Client: The target is glutathione gamma-glutamylcysteinyltransferase from Cyanophyceae, possibly just one domain of it. The binder is a nanobody, numbered here sequentially along the chain rather than by an antibody scheme.
Target sequence: MIDRYLIARQGLTLSQLAALLQTYPVTVEQYYGSDLGLAEFRQILGISLGKANQYILVNYLRSSIGQETGGHISPLAAYHAEQDQVLILDVARYKYPPIWVSVQALWQAMQTIDPVSGKSRGFLVIHNREPNPKN
Starting binder sequence: QVQLVESGGGLVQAGGSLRLSCAASGYTSSVYWFGWFRQAPGKEREGVAAMRGAGDITLYADSVKGRFTISRDKGKNTVYLQMDSLKPEDTATYYCAASSGGYSRTEADHWGQGTQVTVSS

Predicted starting complex, target first:
């Protein structure tokens, strides 16, 4: 479901995708890459990917991680703390298999500017079920 | 609507400490993170500390890391900023902020009116 959804929506800006996702019963946190340092990004990844009801979609420039062509959106599946790597499950699986990339490389790939929005790329953290925990 | 009221600002000597409080009221169940921002005269407003809802993530600007601590009173809608080892460069109006979305160093959905912190040398 999410893979087909994302394939159909490649070309949306980060904020456009967040707005469409909010029509579903989920909570969406939106982070521009330019708003976070590397350590902050690592902290959010490690905590959020460790929770069963949280999902991350990353918007990144493919060439910044050694691939061809422009901006892309993929889910992240796992964080490997000892190697400081994150697993990208590319939605274009026929051409791009799942790959581990360093958190630093992905962070740099999100610093790139999306020419459509004029803002950096970034990521979304998506919470299923309950919109917000009690304070 | 979410309402945020800061208190605890004042004049303090360099090296001293100050604790800011932010009382939140209204539809606070929609708030996903709280933050503290500051703005010195003639400068852009900047995020200095933030926490996600339950406190499982806390974020700090490099300029305050190790000196400032964000916390909250669980069971009350009050967020704190403990400021230790204050420097004249920390002089600014400090704003409490809240958002139903993700963290941003420059933007938030809800803002308090601000409280002045002045650090004398």
């Amino acid at each position: 479901m999410i893979d087909r959804y994302l394939i159909a929506r490649q070309g949306l800006t980060l904020s456009q995708l967040a707005a469409l996702l909010q029509t579903y019963p989920v909570t969406v946190e939106q982070y521009y890459g330019s708003d976070l340092g590397l350590a902050e990004f690592r902290q959010i990844l490690g905590i959020s990917l460790g929770k069963a009801n949280q999902y991350i979609l990353v918007n990144y420039l493919r060439s910044s991680i050694g691939q061809e062509t422009g901006g892309h959106i993929s889910p992240l599946a796992a964080y490997h703390a000892e190697q400081d790597q994150v697993l990208i499950l590319d939605v274009a699986r026929y051409k791009y298999p799942p790959i581990w990339v360093s958190v630093q490389a992905l962070w740099q790939a999100m610093q790139t500017i999306d020419p459509v929005s004029g803002k950096s790329r970034g990521f979304l953290v998506i919470h299923n079920r309950e919109p917000n925990p009690k304070n | 609507q979410v309402q945020l009221v800061e208190s605890g600002g004042g004049l303090v000597q360099a090296g001293g400490s100050l604790r800011l409080s932010c009382a939140a009221s209204g539809y606070t169940s929609s708030v996903y993170w709280f933050g503290w921002f500051r703005q010195a005269p003639g400068k852009e407003r900047e995020g200095v500390a933030a926490m996600r809802g339950a406190g499982d993530i806390t974020l700090y600007a490099d300029s305050v890391k190790g000196r400032f601590t964000i916390s909250r009173d669980k069971g009350k809608n009050t967020v704190y900023l403990q400021m230790d080892s204050l420097k004249p460069e920390d002089t600014a109006t400090y704003y409490c902020a809240a958002s139903s979305g993700g963290y941003s160093r420059t933007e938030a959905d809800h803002w308090g009116q601000g409280t002045q912190v002045t650090v004398s040398s």
How does the starting design sit?

Consultant: Everything here, structures and outcomes alike, is computed by a structure prediction model; nothing is measured in a lab. In the predicted pose, the binder's three variable loops cover a target patch built from a strand (T27 to Y31) and helical stretches (S34 to S48). In CDR1, binder Y32 hydrogen-bonds to target E29 and H127. In CDR2, binder R52 forms a salt bridge with target E29 and D56 one with target K51, while I57 rests on target Q43, I44 and I47, and L59 on target E40. In CDR3, binder Y103 lies against target Y31, and R105 pairs with target E40.

Client: Start with L59 in CDR2. Does L59Y affect how the binder binds the target?

Consultant: It seems to: predicted binding weakens by a large margin, so the starting design remains the best design so far. L59 packs against target E40, but the model finds no settled placement for Y59, so there are no new contacts to read. One inference is that the larger ring, with its polar hydroxyl, fits this spot poorly.

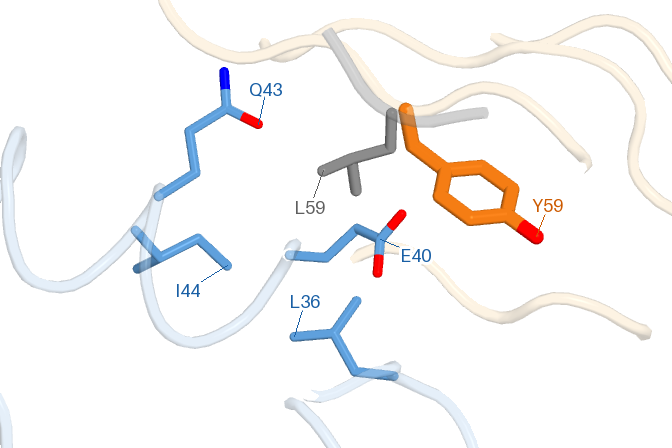
L59Y in close-up, with the old side chain in gray, the new one in orange, and target residues L36, E40, Q43 and I44 in blue. In every panel, a dashed line is a polar contact in that particular model; the discussion ignores those that don't recur across predictions.

Client: Tell me plainly whether L59K, a positive charge at the same position, helps or harms.

Consultant: It harms, by prediction, and is not carried forward. K59 makes only light contact with target D35, G37 and E40, without a salt bridge to either acid. Binder D56 also loses its salt bridge with target K51. The likely reason is that a long, charged chain doesn't replace leucine's compact, greasy packing.

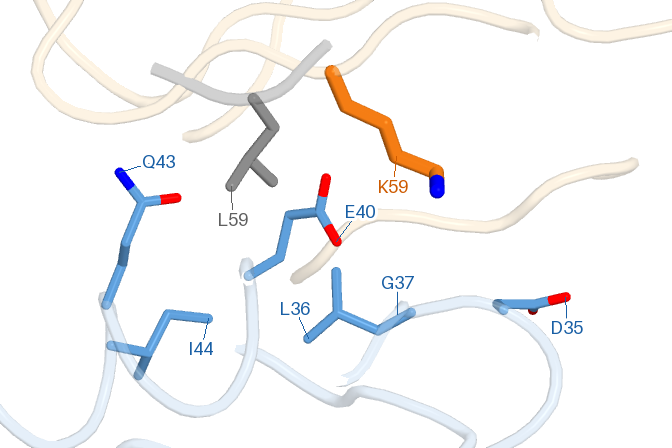
L59K in close-up, with target residues D35, L36, G37, E40, Q43 and I44.

Client: On to CDR3. Does the Y103F variant outperform the best design so far?

Consultant: No, the two are predicted to perform alike, and the best design so far stays as it is. Y103 lies against target Y31; F103 does too, and also reaches target L36. The substitution removes only a hydroxyl, so that group probably matters little here.

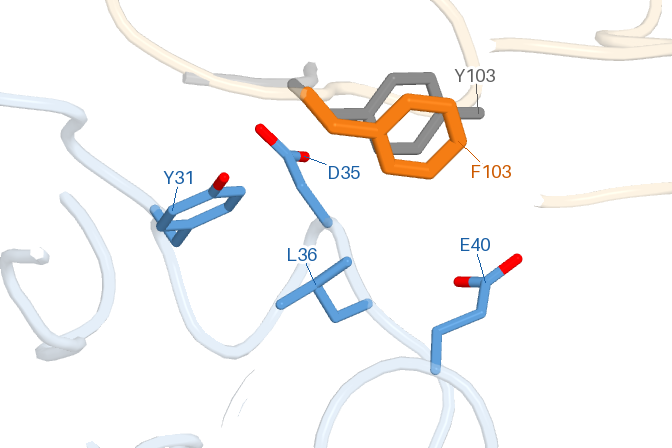
Y103F in close-up, with target residues Y31, D35, L36 and E40.

Client: Does V31E, in CDR1, give the target a stronger partner?

Consultant: No, an equivalent one, by prediction, so it isn't adopted. Neither V31 nor E31 holds a steady contact with the target. Binder R52 loses its hydrogen bond to target S48, yet the overall prediction hardly moves, and the contacts don't say why.

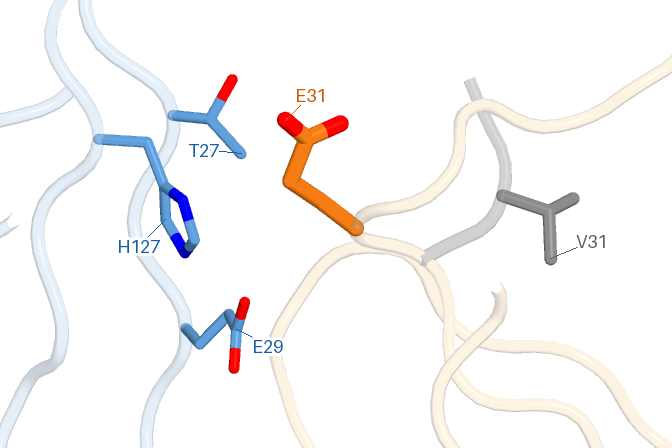
V31E in close-up, the old binder laid onto the new pose, with target residues T27, E29 and H127.

Client: Back to position 103. Does the Y103M variant retain, exceed or fall short of the binding of the best design so far?

Consultant: It falls short, by prediction, and is set aside. Where Y103 packs against target Y31, M103 only grazes it. Methionine is greasy but has no aromatic ring, and that ring is probably what suits target Y31.

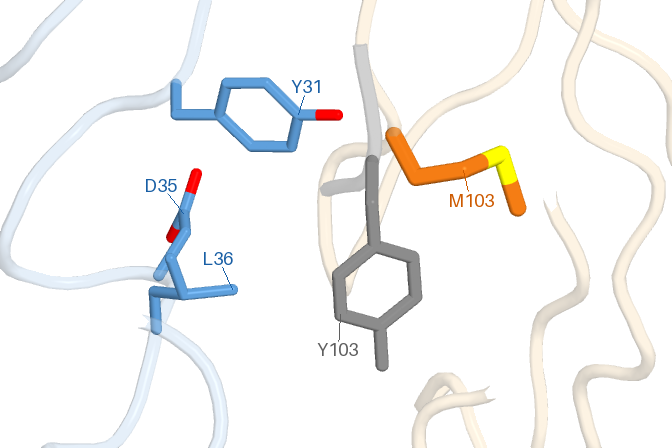
Y103M in close-up, with target residues Y31, D35 and L36.

Client: Any binding benefit from S30L in CDR1 together with T106K in CDR3?

Consultant: Yes, a predicted benefit, and the pair becomes the best design so far. T106 has no steady contact, whereas K106 forms a salt bridge with target D35, a natural match of opposite charges. Binder L59 now also packs on target Q43, and S104 on target D35, while Y32 no longer packs on target H127. L30 touches nothing steadily, but the two substitutions arrive together, so the gain can't be assigned to either.

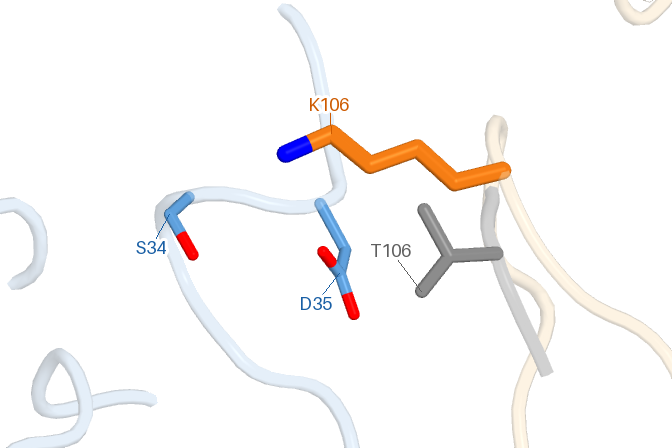
T106K in close-up, with target residues S34 and D35.

Client: Does G53R, in CDR2, affect binding?

Consultant: It doesn't appear to; the prediction is about level, and G53 is kept. Neither glycine nor arginine holds a steady contact with the target here. Binder L59 picks up packing on target I44, with no clear overall gain.

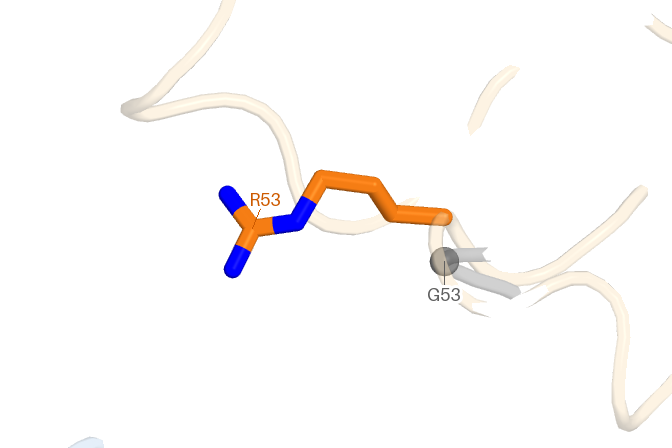
G53R in close-up, with no target residue close enough to be drawn.

Client: Does V31P combined with S104Y help or harm?

Consultant: The pair harms predicted binding and is dropped. P31 keeps the packing V31 now has on target T27 and H127. S104 packs on target D35, whereas the side chain of Y104 hydrogen-bonds to the backbone of target Q30. Meanwhile binder Y103 loses target L36, and R105 its packing on target D35. Tyrosine's bulk may disturb these neighbors, though the pair doesn't isolate its effect.

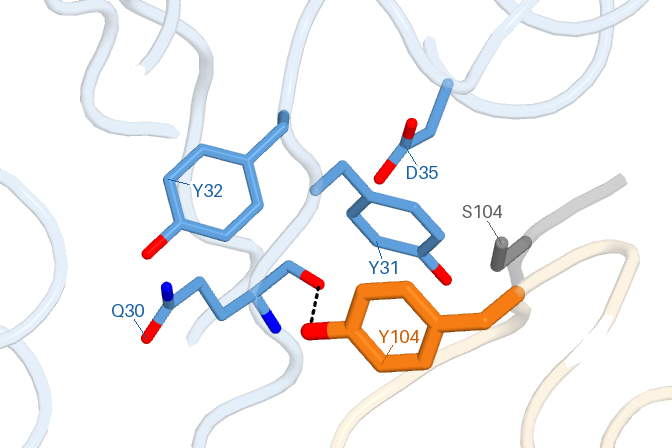
S104Y in close-up, with target residues Q30, Y31, Y32 and D35.

Client: Does the variant with I57A in CDR2 and G101K in CDR3 outperform the best design so far?

Consultant: No, it is predicted to underperform, so neither substitution is kept. I57 packs on target Q43, I44 and I47; A57 keeps only I47. G101 lightly touches target V28 and E29, and K101 holds nothing steady. Binder W33 loses a hydrogen bond to target E29, D56 its salt bridge with target K51, and T58 a backbone hydrogen bond to target Q43. New contacts from binder R52 to target E29 and H127, and from D56 to target Q54, don't make up for this. Alanine's small size plausibly contributes, but the pair leaves the shares open.

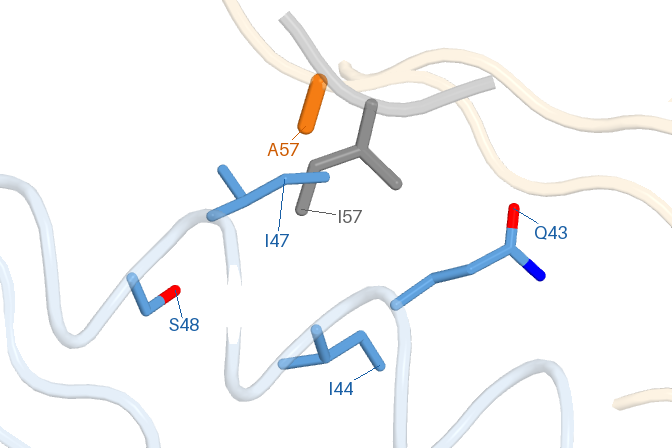
I57A in close-up, with target residues Q43, I44, I47 and S48.

Client: What about going larger there: does I57F give the target a stronger partner?

Consultant: No, a much weaker one, by prediction, and I57 stays. The model doesn't settle on a placement for F57, so the contacts can't show what fails. The bulky ring may simply not fit where isoleucine does.

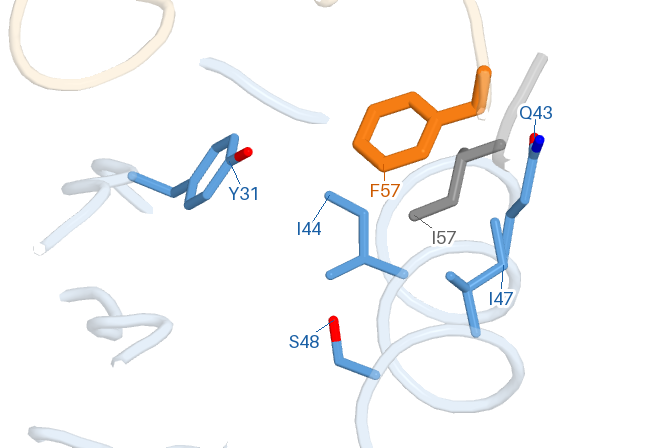
I57F in close-up, with target residues Y31, Q43, I44, I47 and S48.

Client: Does I57A paired with Y103Q retain, exceed or fall short of the binding of the best design so far?

Consultant: It falls far short in the prediction, and the best design so far is unchanged. I57 covers target Q43, I44 and I47, and Y103 packs on target L36; neither replacement has a reliable placement. Both substitutions give up greasy surface, a plausible cause, but their effects can't be separated.

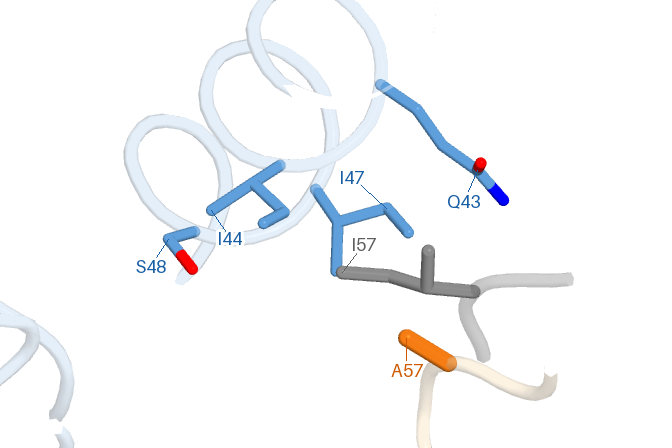
I57A in close-up, here in the variant that also carries Y103Q, with target residues Q43, I44, I47 and S48.

Client: Any binding benefit from Y32K in CDR1?

Consultant: Yes, a predicted benefit, and K32 is carried forward. By this stage Y32 has no steady contact with the target, and K32 only brushes target T27. Binder W33 even loses its hydrogen bond to target E29. The listed contacts therefore don't explain the gain.

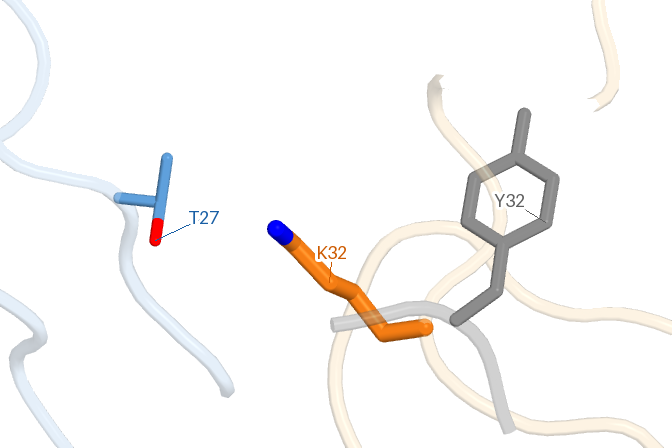
Y32K in close-up, with target residue T27.

Client: Does S99Y, in CDR3, affect binding?

Consultant: It seems to: predicted binding improves, and Y99 joins the best design so far. Neither S99 nor Y99 steadily touches the target. The visible change is elsewhere in the loop, where the side chain of binder K106 gains a hydrogen bond to the backbone of target S34. Any help from Y99 is thus probably indirect.

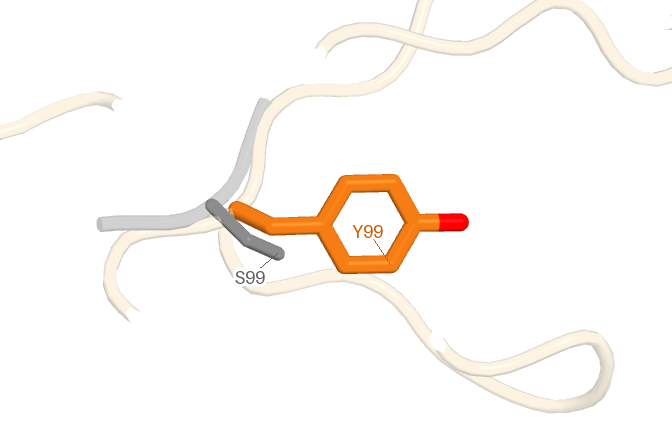
S99Y in close-up, with no target residue close enough to be drawn.

Client: Does Y103N help or harm?

Consultant: It harms, and the predicted loss is large, so Y103 stays. Y103 packs on target L36, while N103 has no dependable placement. Asparagine is small and polar, so it likely can't replace the ring's broad, greasy surface.

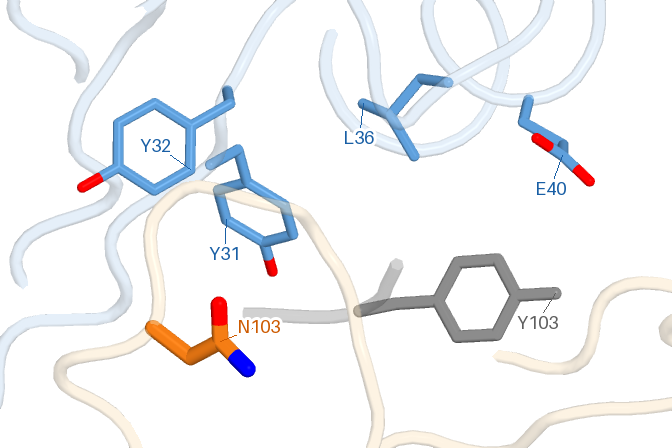
Y103N in close-up, the variant laid onto the earlier design's pose, with target residues Y31, Y32, L36 and E40.

Client: Does the variant with L59E and S104K outperform the best design so far?

Consultant: No, it is predicted to underperform badly, and both substitutions are rejected. L59 packs on target E40 and Q43; E59 still packs on E40 but sets one negative charge near another. S104 hydrogen-bonds to target D35 and packs on it, while K104 only skims target Y32 and D35. Binder W33 loses target I44, D56 its packing on target K51, and K106 its hydrogen bond to target S34. Small packing gains by binder D56 on target I47 and I57 on target Q43 don't offset this. The like charges are a plausible cause, though not an isolated one.

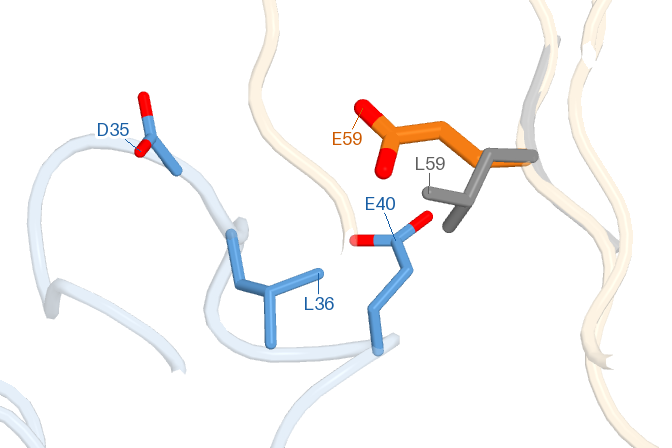
L59E in close-up, the old binder laid onto the new pose, with target residues D35, L36 and E40.

Client: Does R105I, in CDR3, give the target a stronger partner?

Consultant: No, a weaker one, by prediction, so R105 is retained. Both residues keep a backbone-to-backbone hydrogen bond with target D35 and pack on it. I105 loses the packing on target L36 and the salt bridge with target E40. An uncharged side chain can't make that salt bridge, which probably accounts for some of the loss.

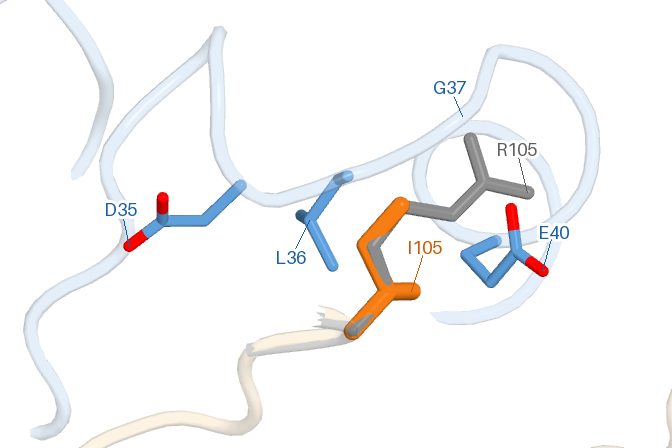
R105I in close-up, with target residues D35, L36, G37 and E40.

Client: Which design ends up on top?

Consultant: The one carrying S30L, Y32K, S99Y and T106K, predicted to bind far better than the starting design, with a confidently modelled interface.
Final binder sequence: QVQLVESGGGLVQAGGSLRLSCAASGYTSLVKWFGWFRQAPGKEREGVAAMRGAGDITLYADSVKGRFTISRDKGKNTVYLQMDSLKPEDTATYYCAAYSGGYSRKEADHWGQGTQVTVSS

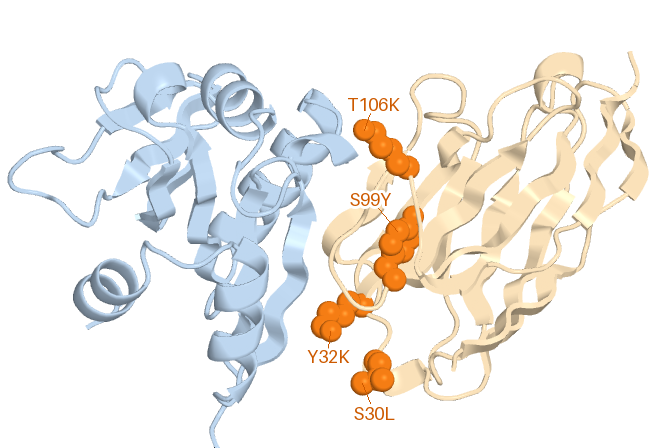
The whole final complex, with the target in pale blue, the binder in pale orange, and the side chains that differ from the start as orange spheres.

Client: So what does this target want from a binder?

Consultant: The predictions favor a greasy center with charges matched around it. At binder position 57, isoleucine suits target I44 and I47: phenylalanine alone is much worse, and alanine appears only in losing pairs. At 59, leucine is best against target E40 and Q43; tyrosine and lysine each lose, as does glutamate alongside S104K. At 103, keep an aromatic ring near target Y31 and L36, since phenylalanine matches tyrosine while methionine and asparagine fall behind.

Around that center, arginine at 105 suits target E40, and lysine at 106 suits target D35 and S34, though it arrives together with S30L. Serine at 104 contacts target D35, and its replacements lose, but only in pairs. Binder R52 and D56 pair with target E29 and K51; neither is tested by substitution. Lysine at 32 and tyrosine at 99 are favored for reasons the contacts don't show, while V31E and G53R make little difference.

What to avoid, on these predictions, is extra bulk at 57, loss of the ring at 103, loss of the positive charge at 105 and, more tentatively, a negative charge facing target E40.